Designing a minibinder against a bacterial peroxiredoxin

The surface this binder covers is made largely of loops, with a nonpolar patch beside a stretch of polar and charged groups. It belongs to a bacterial thioredoxin-dependent peroxiredoxin, an enzyme that reduces peroxides.

Target sequence: MKTRLPLALMSLLTFLFASARAHAEPLKVGDPAPAVTATTDAGTRIDLGDAYKKQRYTLVYFYPRAGTSGCTAQGCSLRDAYEELTRQGVAVFGVSTDDVAAQAKFKAEEHFPFTLLADPDRAVIKAFGVPVRSVPAIGEFAARQAFLIKDGKIVWADYKAKTDQQAADVLKVLAADKS

Starting binder, 74 residues: DELERIRRELRELMEKMEEMKHDPEFRAAYNILRKEFRRLMRNDDDDDDDLFDKMFDLLDKMKILYKKYLRKRQ

Predicted structure:
């Protein structure tokens, strides 16, 4: 009798704490990867929970704005290493507050072989707890962060993701994980 | 060398953007970016890649704002 009551109270408190954390803080290693619906650069909808199951790893990376110099360097790092990332079983998704048209243009111009997610309503950004900065007249910019997912959980997070070293950082993590 | 090139670009673009402080539509955004500019240009808090990436991100925001400002003037 008493064991059921304490367990229910702990579950309720854990749920409330987790909900508050999701609003204020980026996801950490060990947290479940969010099963959120996202819109692709082609305008189609995907369930990220289903996407995580298709590959051994999923990299979800966030950038401030499509078509800018820093975001281009980050994407190009991943593009140039894409054959190795794919061989290691890594799916790649890039996320920003840009709309479908802007993400499609960015992908086409830079020849990105991976999917960009259009997140103007910030559903994916909020689910990962990624900070957003608003600048009047020019909109909102997601922080540059990256998350590696395995078995439905965050196994690596970088809250200050670098532009030109993104792929090397991910490959280093993969090497350590396989040992 | 590359860091100094970006510093120079930031200075030049911030100077071009100074007139925005007199436009009510752009003043708030200008003030936010100018504050970040002053912080990064005074900054010797680290010698690593973080400073470079922060300056790139600032430059990108400044370019977006400046392009919008120029289009309004047309």
């Amino acid at each position: 009798m008493k064991t059921r009551l304490p367990l229910a109270l702990m579950s309720l408190l854990t749920f409330l704490f987790a909900s508050a954390r999701a609003h204020a803080e980026p996801l950490k290693v060990g947290d479940p990867a969010p099963a959120v619906t996202a819109t692709t650069d082609a305008g189609t909808r995907i369930d990220l929970g289903d996407a995580y199951k298709k590959q051994r790893y999923t990299l979800v990376y966030f950038y401030p704005r499509a078509g800018t110099s820093g975001c281009t360097a980050q994407g190009c790092s991943l593009r140039d290493a894409y054959e190795e990332l794919t061989r290691q079983g890594v799916a790649v998704f890039g996320v920003s507050t840009d709309d479908v048209a802007a993400q499609a243009k960015f992908k086409a111009e830079e020849h990105f072989p991976f999917t960009l997610l259009a997140d103007p309503d910030r559903a994916v950004i909020k689910a990962f707890g990624v900070p957003v900065r608003s600048v009047p007249a020019i909109g909102e910019f997601a922080a540059r962060q990256a998350f590696l997912i395995k078995d439905g959980k965050i196994v690596w997070a970088d809250y200050k993701a670098k532009t030109d070293q993104q792929a090397a950082d991910v490959l280093k993590v993969l090497a350590a994980d396989k040992s | 060398d590359e860091l100094e090139r970006i510093r120079r670009e930031l200075r030049e673009l911030m100077e071009k953007m100074e007139e925005m402080k007199h436009d009510p539509e752009f003043r708030a955004a200008y003030n936010i970016l100018r504050k970040e500019f002053r912080r990064l240009m005074r900054n010797d808090d680290d010698d690593d890649d973080d400073l470079f990436d922060k300056m790139f991100d600032l430059l990108d925001k400044m370019k977006i704002l400046y392009k919008k400002y120029l289009r309004k003037r047309q």

At the start, the binder's second helix rests on target Pro136, while its third runs from target Lys160 past Ser69 to the nonpolar Ile138 and Phe141. All structures here are models, and all effects on binding are computed estimates that no experiment has tested.

1. The first variant changes binder Phe56 to Lys and Asp57 to Glu. Phe56 lies against target Ser69, and Asp57 forms a salt bridge with target Arg144. The calculation strongly disfavors the pair relative to the starting design. No reliable bound arrangement emerges, so the cause is uncertain, though the longer glutamate may fit the salt bridge poorly.

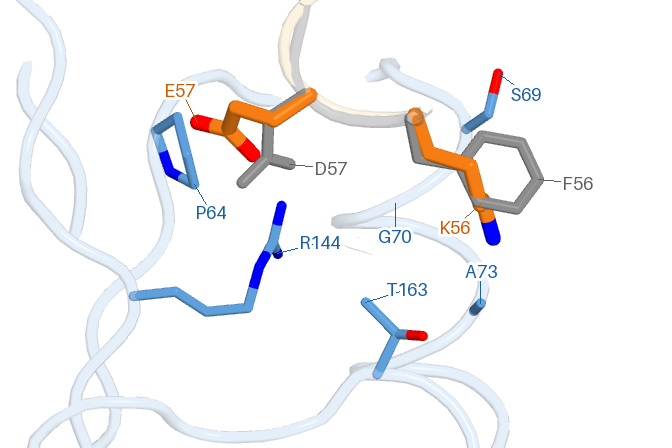
Binder Phe56 to Lys and Asp57 to Glu near target Ser69 and Arg144, with old side chains gray, new ones orange and target residues blue. Each close-up shows one of several predicted models, with close polar atoms joined by dashes; the text follows the consensus of the predictions, so the two can differ.

2. Binder Asp49, a loop residue grazing target Lys162, goes to Pro, and Lys61, which touches target Phe141 near the like-charged Arg133, goes to Tyr. This variant ranks far lower than the start and cannot be placed with confidence. Proline may constrain the loop, or the aromatic ring may be too bulky.

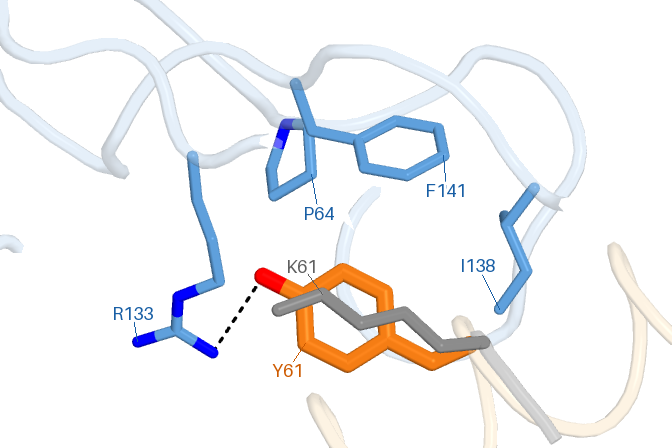
Binder Lys61 to Tyr, with target Arg133, Ile138 and Phe141.

3. Next come binder Ala28 to Asn, Asp53 to Glu and Asp57 to Glu. On the target, the original residues respectively touch Pro136, hydrogen-bond to Thr163 and pair with Arg144. The result scores far below the start, with no dependable model of the complex. Sharing Glu57 with variant 1 makes that replacement a suspect, although it is never tested alone.

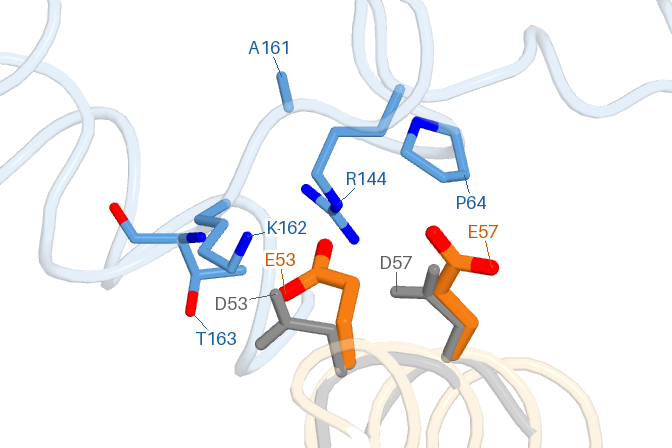
Binder Asp53 to Glu and Asp57 to Glu, near target Arg144 and Thr163.

4. This variant takes binder Asp53 to Leu, Asp60 to Ser and Lys68 to Leu. All three originals hydrogen-bond to the target: Asp53 to Thr163, Asp60 to Ser69 and the backbone of Ser69 and Gly70, and Lys68 to the Ala137 backbone. It is heavily disfavored, and its position on the target is unresolved. Lost hydrogen bonds are a plausible cause, since leucine's side chain makes none and serine lacks aspartate's reach and charge.

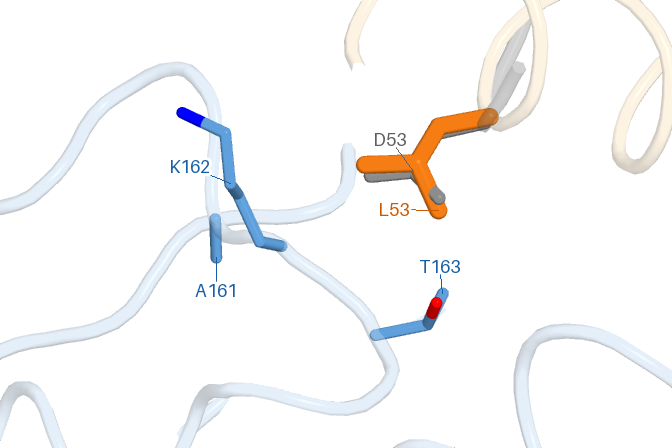
Binder Asp53 to Leu, beside target Ala161, Lys162 and Thr163.

5. The binder replacements are Glu36 to Trp, Asp53 to Gln and Ile64 to Gln. Glu36 skims target Arg133, Asp53 bonds to target Thr163, and Ile64 nestles among target Arg65, Ile138 and Phe141. The variant ranks far below the starting design, which remains the current lead. There is no trustworthy complex to inspect, but a polar amide at 64 may suit the nonpolar patch poorly.

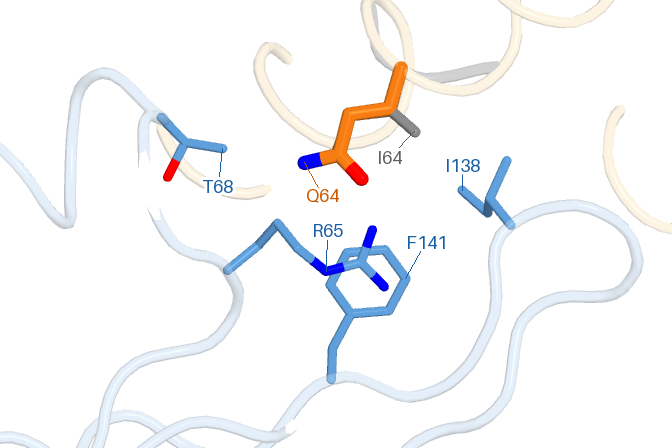
Binder Ile64 to Gln, among target Arg65, Ile138 and Phe141.

6. In the binder's second helix, Ala29 goes to Gly and Ile32 to Gln; both originals rest on target Pro136. The calculation favors this variant, which becomes the current lead. Gln32 hydrogen-bonds to the backbone of target Ser134, while Gly29 only brushes target Val135 and Pro136. Binder Phe26 and Leu33 now meet target Ala137 and Val135 respectively, though binder Lys68 loses its packing against Ala137. The smaller residue and new hydrogen bond may together let the helix settle more snugly.

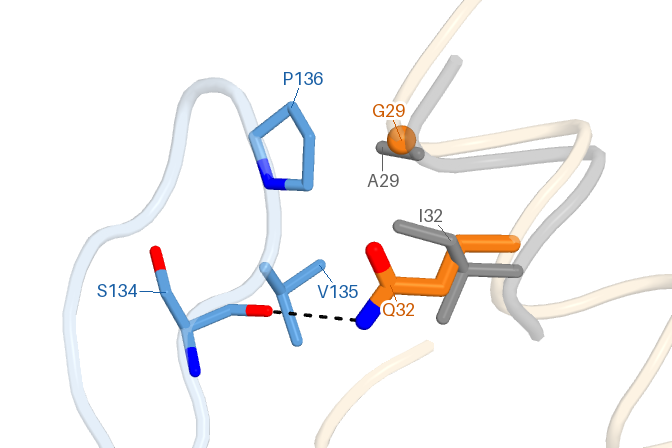
Binder Ala29 to Gly and Ile32 to Gln, along target Ser134, Val135 and Pro136.

7. Binder Phe37, which has no lasting target contact, goes to Tyr, and Lys61, beside target Phe141 and Arg133, goes to Leu. The pair scores above the current lead and is carried forward. Leu61 lies against both target residues, while Tyr37 stays off the interface. Removing charge repulsion while keeping nonpolar contact is the likely benefit, though the two replacements are not separated.

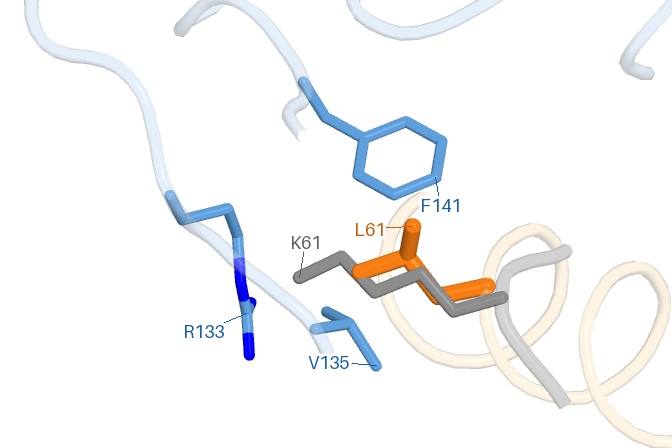
Binder Lys61 to Leu, with target Arg133, Val135 and Phe141.

8. Here binder Asp53, touching target Lys162 and bonded to Thr163, goes to Gln, and Leu61, against target Arg133 and Phe141, goes to Asn. The variant ranks much lower. Gln53 bonds to the backbone of target Ala161 and Thr163, but Asn61 makes only glancing contacts, and binder Phe56 leaves target Ser69. The new bonds apparently cannot offset the lost packing or charge.

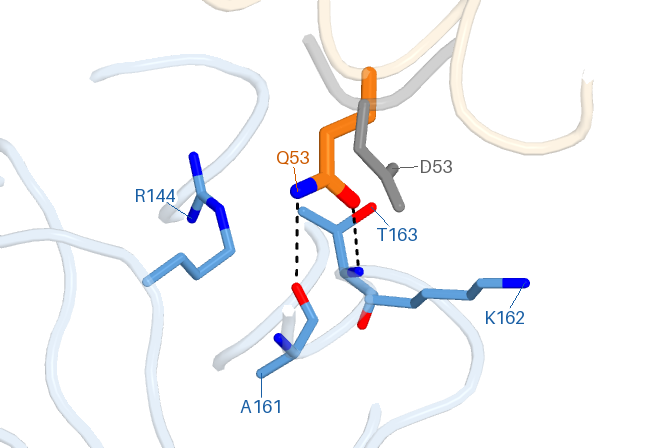
Binder Asp53 to Gln, near target Ala161, Lys162 and Thr163.

9. Three binder residues without stable target contacts change: Met20 to Leu, Asp47 to Gln and Arg73 to Gln. The set is disfavored by the calculation. None of the new side chains engages the target, yet binder Phe26 loses its contact with target Ala137. The effect may be indirect, and the contacts do not reveal its source.

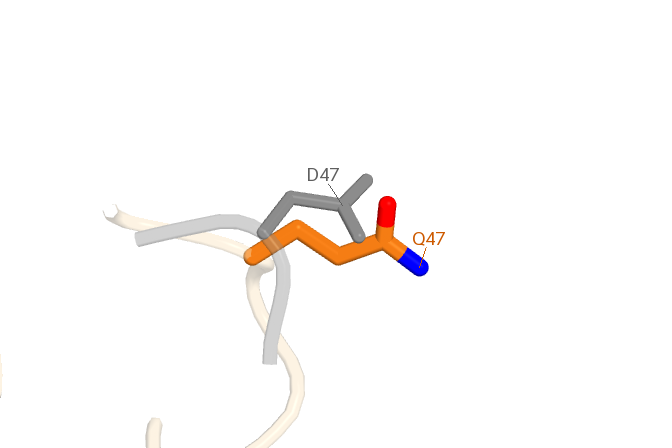
Binder Asp47 to Gln, with no target residue near enough to draw.

10. Binder Phe26, resting on target Ala137, goes to Glu, and Leu61, against target Arg133 and Phe141, goes to Trp. This scores far below the current lead, and no convincing complex forms in the model. Glutamate puts a charge at a nonpolar contact, and tryptophan, like tyrosine earlier, may be too large for position 61.

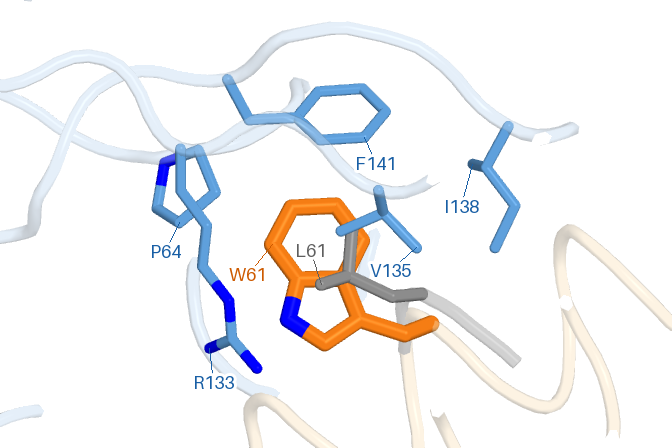
Binder Leu61 to Trp, with target Arg133, Val135, Ile138 and Phe141.

11. The binder replacements are Glu36 to Asp, Lys54 to Glu and Phe56 to Arg. In the current lead, Glu36 pairs with target Arg133, Lys54 has no regular partner, and Phe56 touches target Ser69. The variant ranks higher, and all three replacements are kept. Asp36 preserves the salt bridge, and Glu54 adds one to target Lys160. Arg56 lies over target Ser69 and Gly70, hydrogen-bonds to Thr163 and pairs with Asp164. Binder Gln32 also gains contacts with target Arg133 and Val135. Better charge matching probably helps, which suggests that positive charge at 56 was not itself the trouble in variant 1.

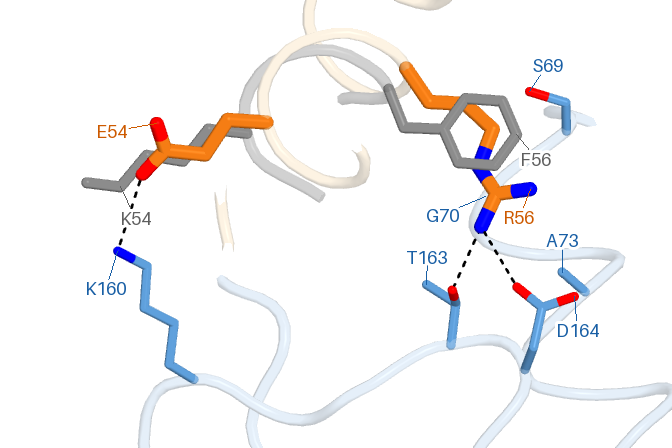
Binder Lys54 to Glu and Phe56 to Arg, with target Ser69, Lys160, Thr163 and Asp164.

12. Binder His22, off the interface, goes to Tyr, and Ile64, against target Arg65, Ile138 and Phe141, goes to Leu. The ranking is essentially unchanged, so the current lead stays. Tyr22 finds no stable partner, and Leu64 retains only target Phe141. Position 64 seems to tolerate another aliphatic shape.

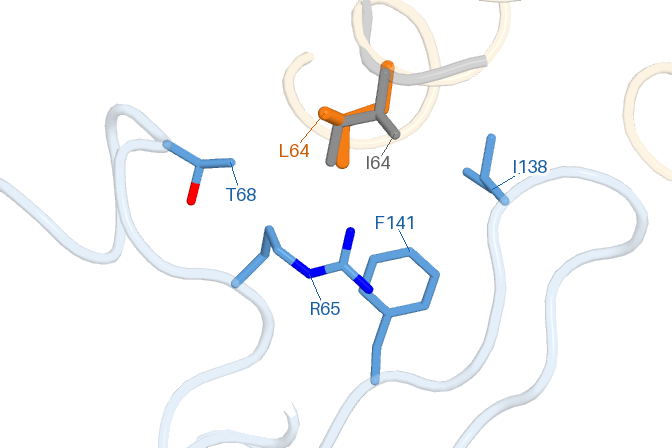
Binder Ile64 to Leu, among target Arg65, Ile138 and Phe141.

13. Binder Ile64 to Leu returns at the same patch, now with Asp53 to Glu. Asp53 bonds to target Thr163 close to the like-charged Asp164. The variant scores about level with the current lead and is not adopted. Leu64 touches target Arg65 and Phe141 but not Ile138, while Glu53 adds packing and a backbone hydrogen bond at target Thr163 and remains near Asp164. Small gains and losses may cancel.

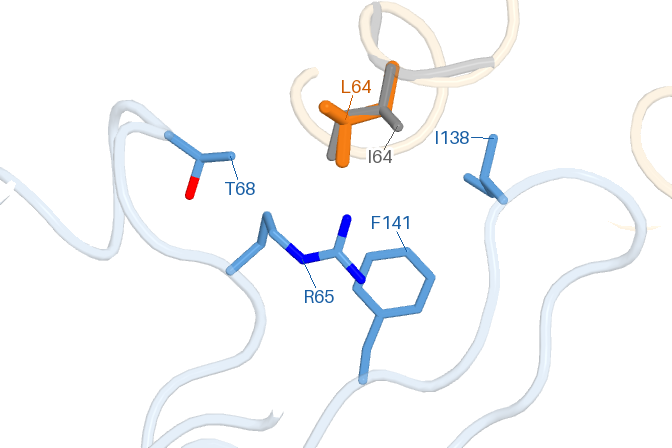
Binder Ile64 to Leu, with target Arg65, Thr68, Ile138 and Phe141.

14. Binder Leu33, lying on target Val135, goes to Tyr, and Asp53, bonded to target Thr163, goes to Gly. The calculation disfavors this by a wide margin. Tyr33 reaches target Val135 and Ile138, and binder Lys68 gains packing, but Gly53 has no lasting contact and binder Gln32 loses target Arg133 and Val135. Those losses, perhaps with glycine loosening the third helix, appear to outweigh the gains.

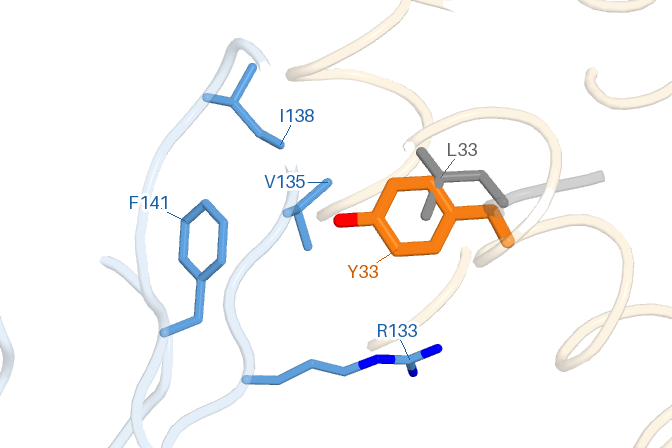
Binder Leu33 to Tyr, near target Arg133, Val135 and Ile138.

15. This variant changes binder Met20 to Leu, Arg42 to Ala and Asp53 to Glu. Of the originals, only Asp53 holds the target, at Thr163. It ranks lower than the current lead. Glu53 engages Thr163 as in variant 13, but binder Phe26 loses target Ala137, and binder Gln32 loses target Arg133 and Val135. Variant 9 also carries Leu20 and loses the Phe26 contact, so Met20 may support the second helix indirectly.

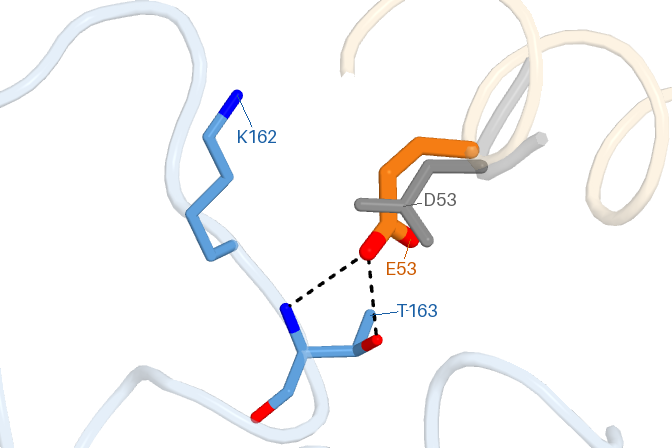
Binder Asp53 to Glu, beside target Lys162 and Thr163.

The best design overall is variant 11, which ranks far above the start. It carries Ala29 to Gly, Ile32 to Gln, Glu36 to Asp, Phe37 to Tyr, Lys54 to Glu, Phe56 to Arg and Lys61 to Leu.

Final sequence: DELERIRRELRELMEKMEEMKHDPEFRAGYNQLRKDYRRLMRNDDDDDDDLFDEMRDLLDLMKILYKKYLRKRQ

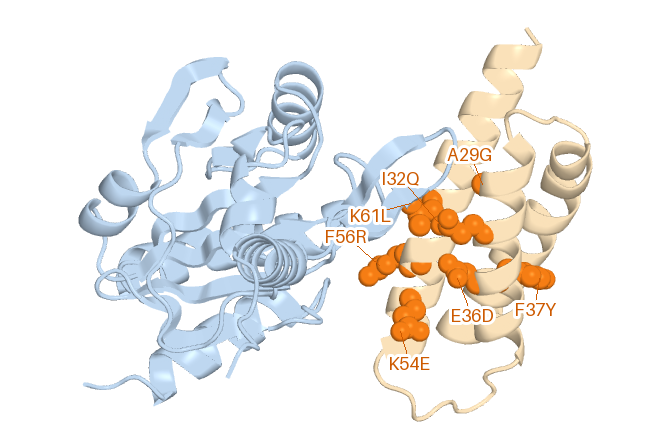
The final complex, with the target pale blue, the binder pale orange and side chains that differ from the start as orange spheres.

The predictions favor a binder that covers the target's nonpolar patch, from Val135 to Phe141, with nonpolar side chains: Phe26, Ala28 and Leu33 on the second helix, and medium-sized aliphatic residues at 61, 64 and 65 on the third. At the patch's edge, they favor binder Gly29 together with Gln32, whose amide bonds to the target's backbone.

Elsewhere, the favored design matches the target's charges. Binder acids at 36 and 57 meet target Arg133 and Arg144, those at 50 and 54 meet target Lys160, and binder Arg56 meets target Asp164. Hydrogen bonds join binder Asp53 to target Thr163, binder Asp60 to target Ser69 and Gly70, and binder Lys68 to target Ala137.

The predictions argue against aromatic or small polar residues at binder position 61, polar replacements at 26 or 64, giving up the acid at 53 or 60, lengthening Asp57, and changing Met20 to Leu. Each warning is tentative, because every variant combines several replacements.